The target is a type II toxin-antitoxin system HicB family antitoxin from Acidobacteriota, possibly a single domain of it.

Target sequence: MKKKLEYYLKLPYTLLVHRAADGVYEVSIAELDGCLSHGTTLEEALSMIEDAKRCWIEANLEAGDPIPKPDREYLTAMLELYDLHLARQQAV

Starting binder sequence: SRKLKVYDEIMSLQRQISKLMSSMRSTGDRSDEKHAELKQLRSQNKEKIAEFMQVLEEIAANQ

All structures and binding changes here are computed rather than measured, each outcome reflecting how a model judges the variant's predicted interface.

With M21L, the binder likely ranks above the starting design. Both side chains, in the binder's first helix, rest against target W56, so the stiffer leucine may simply fit that aromatic surface better. Elsewhere, binder Q14 reaches target G34, and binder K3 loses its salt bridge to target E80. This variant becomes the reference, the design on which changes are made and judged.

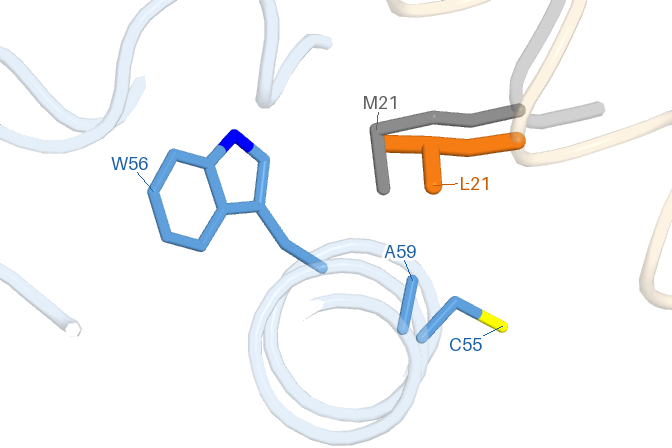
M21L beside target C55, W56 and A59, with the old side chain gray, the new one orange and target residues blue. Only one of the repeated predictions is pictured each time, with dashes for its possible hydrogen bonds; some don't hold up in repeat predictions, and the text doesn't count them.

Y7F/S18D, both in the first helix, yields a much looser binder in the prediction, with no reliable placement on the target. In the reference, binder Y7 lies along target L81, L84, H85 and R88 and hydrogen bonds to H85, while binder S18 touches target L36. Phenylalanine cannot make that bond, and aspartate would put a charge against a leucine, but the pair does not separate these costs. Neither change is kept.

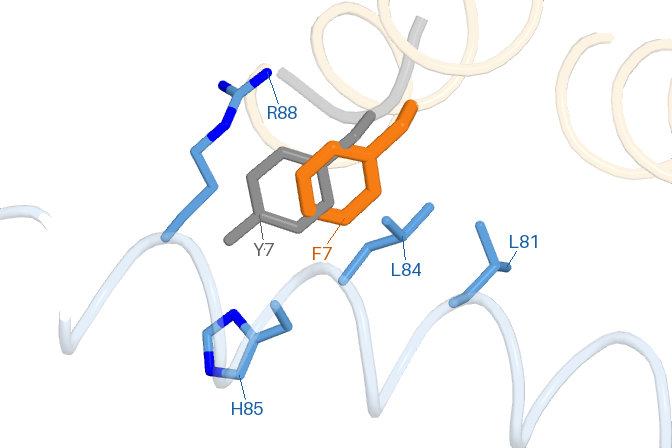
Y7F with target L81, L84, H85 and R88.

K46R/I49V leaves the binder stronger, as modelled. In the second helix, V49 keeps the isoleucine's hydrophobic contacts with target Y74 and M78, and neither lysine nor arginine at 46 holds a steady contact here. Binder H35 also slips off target A59, so the contacts do not explain the gain. Both changes enter the reference.

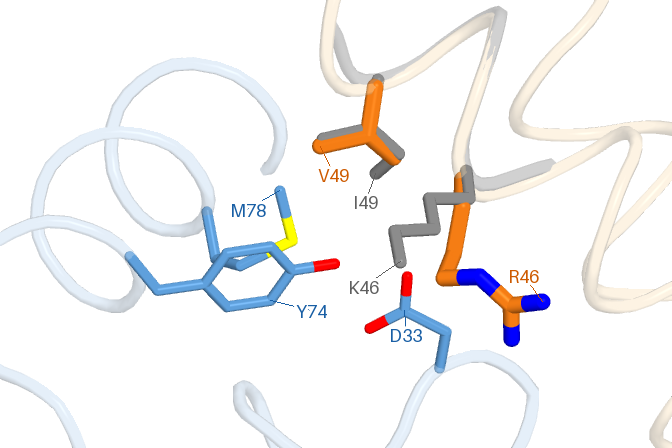
I49V and K46R near target D33, Y74 and M78.

For Y7F/M53K, the prediction against the reference is worse. Binder F7 keeps the tyrosine's neighbors but lacks its hydrogen bond to target H85. In the second helix, K53 stays against target E73 and A77 and adds a salt bridge to E73. That bridge and some new contacts elsewhere apparently fail to cover a cost that could come from either change. The reference stands.

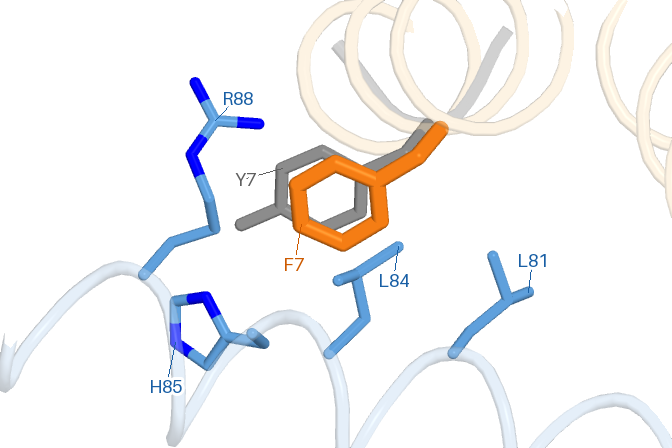
Y7F against target L81, L84, H85 and R88.

With L4Y/R30N/K39E/L56Y, the binder likely ranks far below the reference, and the model finds no convincing complex. The tyrosines add bulk where binder L4 meets target L84 and R88 and binder L56 meets target E80. R30N removes the binder loop's salt bridge to target E62, and K39E puts an acid near target D65. Crowding and poorer charge matching are both plausible, and all four changes are dropped.

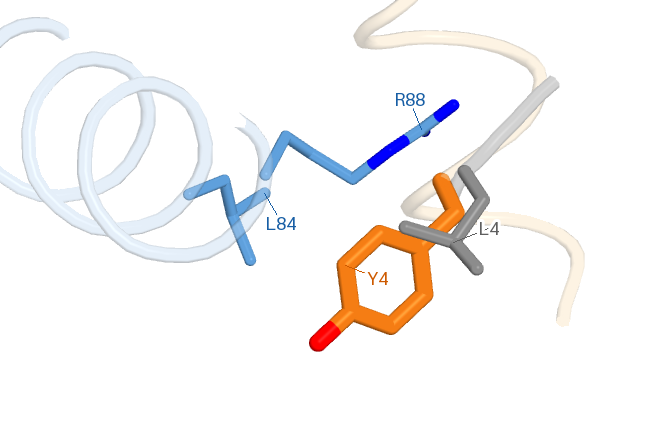
L4Y beside target L84 and R88.

Y7F on its own yields a binder predicted to match the reference. The ring keeps its place along target L81, L84, H85 and R88, which suggests that its packing matters more than the hydrogen bond. The earlier losses therefore point toward S18D and M53K, either in themselves or combined with F7. Tyrosine stays.

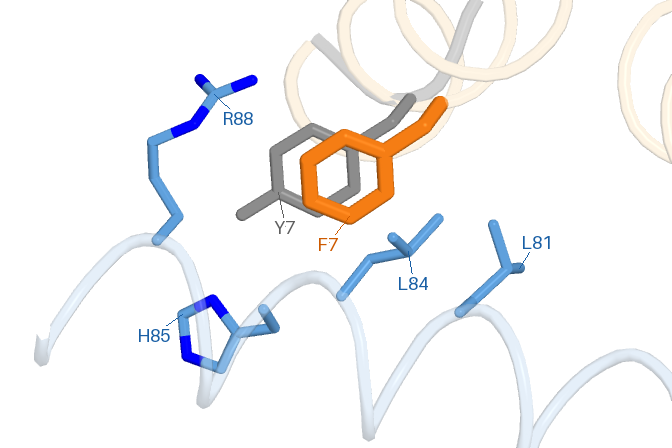
Y7F among target L81, L84, H85 and R88.

R25M/R42Q leaves a binder that is expected to be stronger. Late in the first helix, M25 keeps the arginine's contacts with target D51 and C55 and adds A52, a small nonpolar patch that plausibly suits methionine. In the second helix, Q42 preserves both the contact with target W56 and the hydrogen bond to N60. Binder H35 also returns to target A59 and bonds to its backbone. The pair shares the credit and is carried forward.

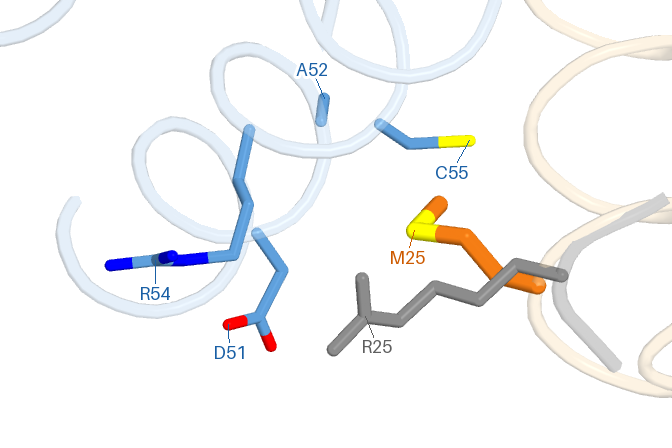
R25M with target D51, A52, R54 and C55.

For R15F/L20V/S23E/M53K, the computed outcome is better. In the first helix, F15 settles against target L36, which the arginine only grazed, while V20 and E23 have no lasting target contact. Binder K53 forms a salt bridge with target E73, and binder E57 no longer sits close to that like charge. Binder Q14 gains a hydrogen bond to the backbone of target G34, and binder M24 reaches target A59.

Better hydrophobic cover and charge pairing may both help, but no change is isolated, and M53K has also appeared in a variant predicted to be weaker. All four join the reference.

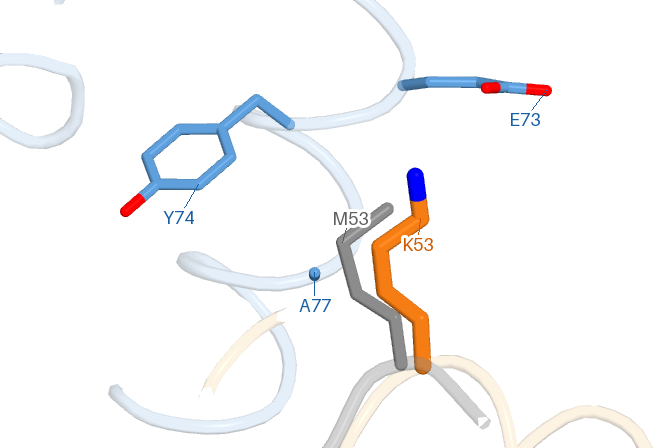
M53K near target E73, Y74 and A77.

With Q14W/L21F, the binder likely ranks far below the reference. Binder W14 spreads over target A30, L32, D33, G34, L36 and M78 but gives up the backbone bond to G34, while F21 meets target C55 and W56 as the leucine does. Binder Y7 loses its hydrogen bond to target H85, and binder R46 loses a salt bridge it has by now formed with target D33. The larger rings may be pushing the helices out of position, and neither is kept.

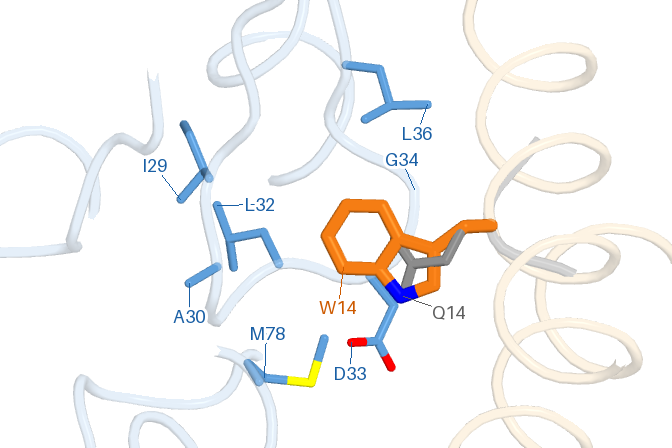
Q14W among target I29, A30, L32, D33, G34, L36 and M78.

Q42I yields a binder modelled as equivalent to the reference. Isoleucine still leans on target W56 but cannot hydrogen bond to N60. Either that bond contributes little or nonpolar contact with the tryptophan makes up for it. Glutamine stays.

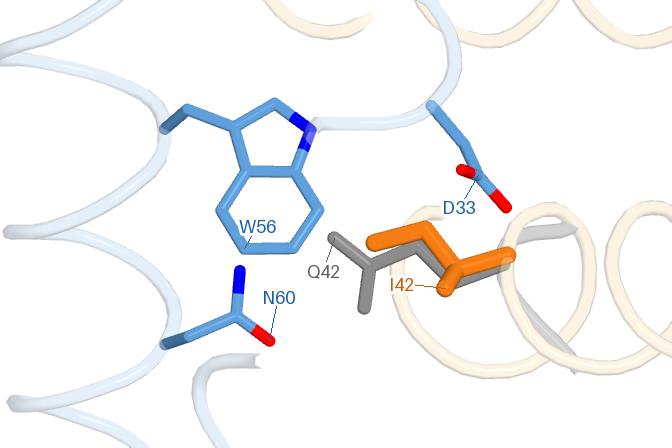
Q42I near target D33, W56 and N60.

I10G leaves the binder much weaker in the prediction. Glycine removes the side chain that meets target L81 and is also a poor residue for the body of a helix. Binder Q14 loses its packing against target D33 and G34, and binder R30 its packing against target E62, so the disturbance seems to travel along the first helix. The change is dropped.

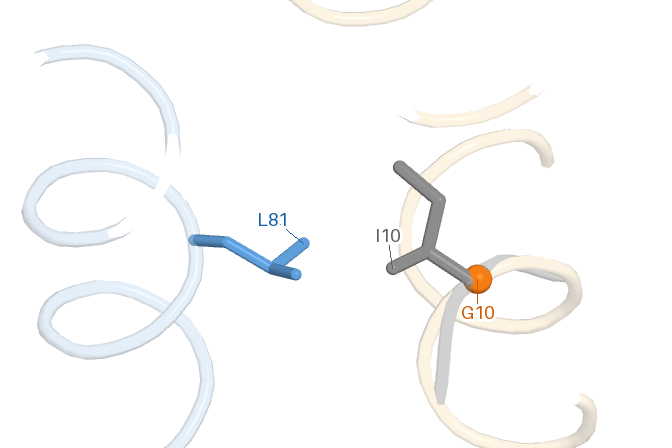
I10G opposite target L81.

For R30I/R46P, the predicted result is far worse, with no dependable binding position. In the reference, binder R30 forms salt bridges with target E58 and E62, and binder R46 pairs with target D33 while lying against P68 and Y74. The variant removes both positive charges from an acidic surface and puts a proline inside the second helix. Either could be decisive, and both arginines stay.

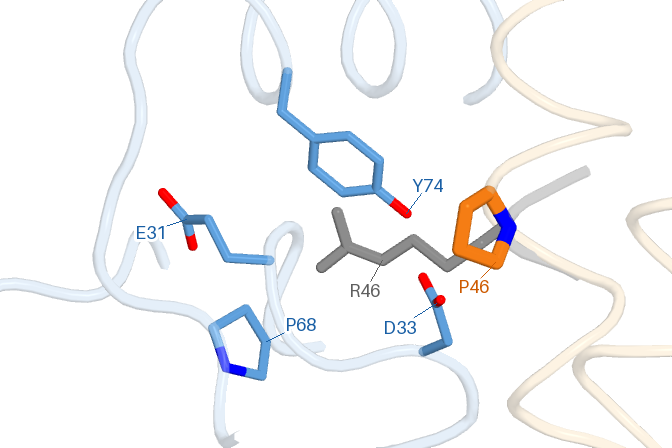
R46P with target E31, D33, P68 and Y74.

With I10E, the binder likely ranks alongside the reference. Glutamate still touches target L81, presumably through the nonpolar stem of its side chain. Set beside the glycine result, this suggests that position 10 needs a side chain that reaches L81 or supports the helix, though it need not be hydrophobic throughout. Isoleucine is retained.

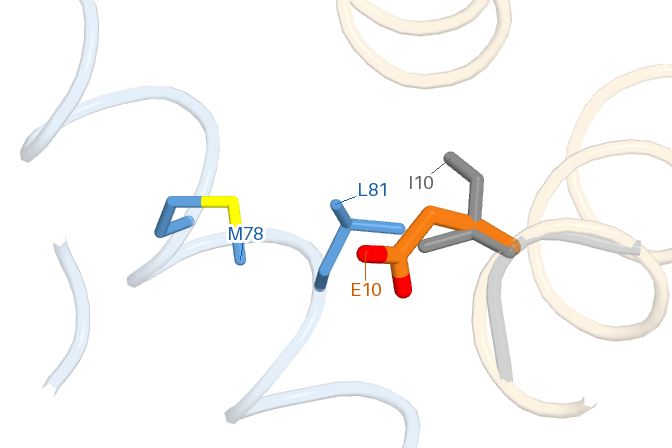
I10E beside target M78 and L81.

F52L yields a looser binder, by prediction. From the second helix, the phenylalanine spans target E80 and L81, whereas leucine reaches only L81. The broader ring probably covers this stretch of target helix better, and it stays.

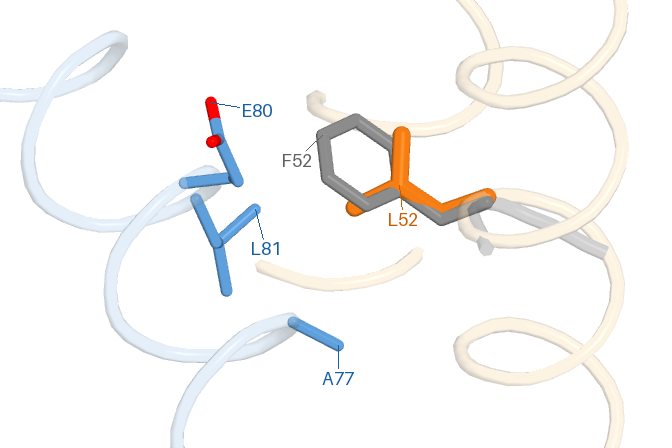
F52L against target A77, E80 and L81.

M25R/H35R leaves a binder expected to be much weaker. Binder R25 keeps only target C55, losing D51 and A52, and forms no salt bridge despite the nearby aspartate. Early in the second helix, H35 fits against target A59, E62 and A63, hydrogen bonding to E62 and the backbone of A59, while arginine retains only A63. Added positive charge apparently cannot replace these close fits, and neither change is kept.

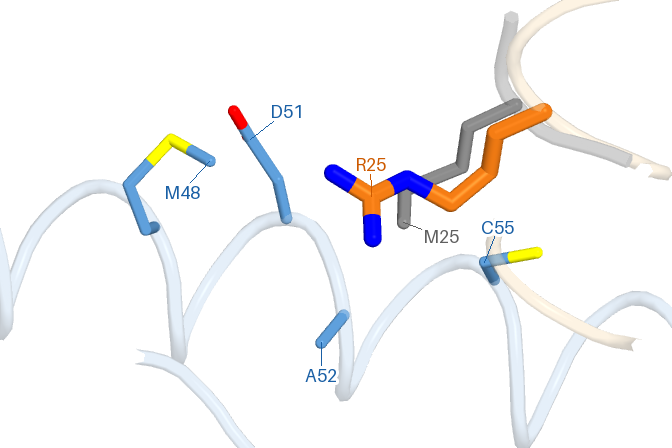
M25R near target M48, D51, A52 and C55.

For D8L, the modelled outcome is about the same as the reference. The first helix loses a salt bridge to target R88, which leucine only brushes. That bridge lies at the edge of the interface, where exposure to water may make it worth little. Aspartate stays.

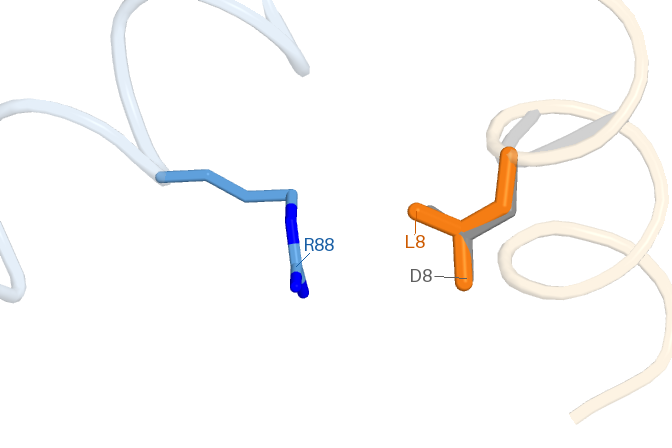
D8L beside target R88.

With Q14N/L21I/N45L/R46N, the binder likely ranks far below the reference, and its placement becomes uncertain. Binder Q14, N45 and R46 all engage the target loop at D33 and G34. The variant shortens the first, removes the second's hydrogen bond and neutralizes the third, while moving the branch point of the side chain facing target C55 and W56. Lost polar contacts with the loop are a plausible cause, though the changes cannot be separated. None is kept.

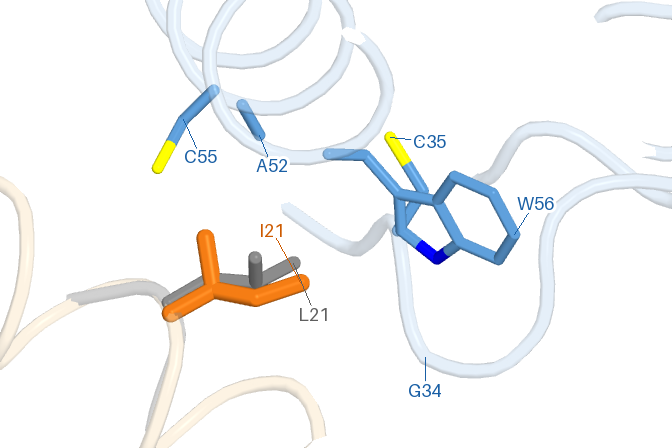
L21I, with the variant laid onto the reference pose, near target G34, C35, A52, C55 and W56.

M25R/F52L yields a much looser predicted binder. Binder R25 again holds only target C55, and binder L52 again misses target E80. The drop is larger than with F52L alone, which suggests that arginine at 25 carries its own cost and that methionine's contact with target D51 and A52 matters. The reference is unchanged.

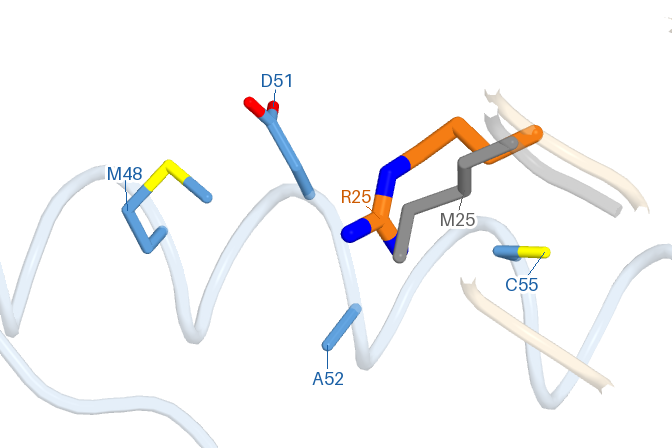
M25R with target M48, D51, A52 and C55.

I10M/Q14A/F15W/Q42E leaves the binder far weaker in the model, which cannot settle on a complex. Alanine at 14 cannot make the side-chain bond to target G34, and glutamate at 42 brings a charge beside target W56 and N60, near acidic D33. The other changes reshape the side chains meeting target L81 and L36. No single cause can be assigned, and the variant is dropped.

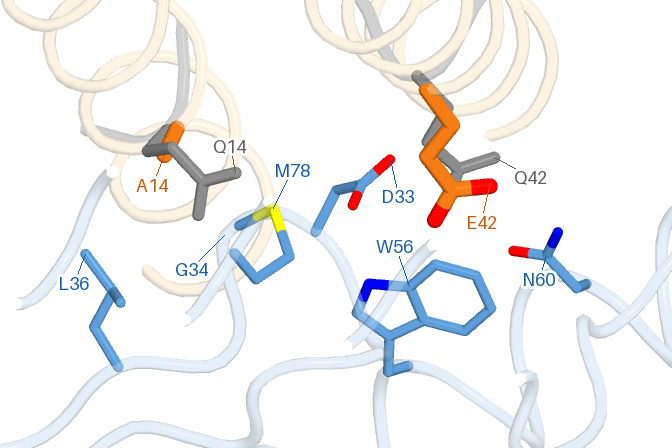
Q14A and Q42E, with the variant laid onto the reference pose, near target D33, G34, L36, W56, N60 and M78.

The best design overall carries R15F/L20V/M21L/S23E/R25M/R42Q/K46R/I49V/M53K. It has a confidently modelled interface and is predicted to bind far better than the starting design.

Final binder sequence: SRKLKVYDEIMSLQFQISKVLSEMMSTGDRSDEKHAELKQLQSQNREKVAEFKQVLEEIAANQ

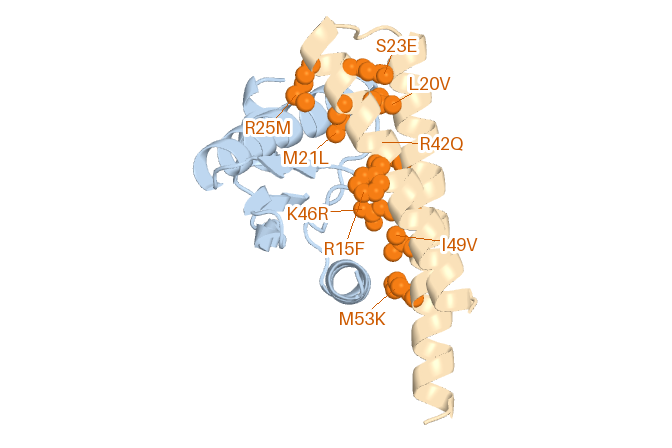
The whole final complex, with the target pale blue, the binder pale orange and side chains that differ from the start as orange spheres.

The predictions favor well-fitted nonpolar side chains on the target's hydrophobic patches. Along the target helix bearing L81 and L84, that means tyrosine or phenylalanine at binder position 7, phenylalanine over leucine at 52, and a substantial side chain at 10, where isoleucine and glutamate both serve. Around target A52, C55 and W56, they favor leucine at binder 21 and methionine over arginine at 25, while 42 accepts glutamine or isoleucine. Binder F15 on target L36 and binder V49 on target Y74 and M78 complete the packing, though both arrive alongside other changes.

On the target's acidic loops and helices, the favored design supplies hydrogen bond donors and positive charges. Binder Q14, N45 and R46 hold target D33 and G34, binder R30 and H35 hold the stretch from target E58 to A63, and binder K39 and K53 pair with target D65 and E73. Support for these comes from modelled contacts and combined changes, so their individual worth is uncertain. The hydrogen bonds from binder 7 and 42 and the salt bridge from binder 8 each appear dispensable.

The predictions argue most directly against glycine at binder 10 and leucine at 52. Less directly, they disfavor proline within a helix, large rings at 14 and 21 together, aspartate at 18, and stripping the polar side chains that face target D33 and E62. Touching more of the target is not enough if it unsettles the contacts already in place.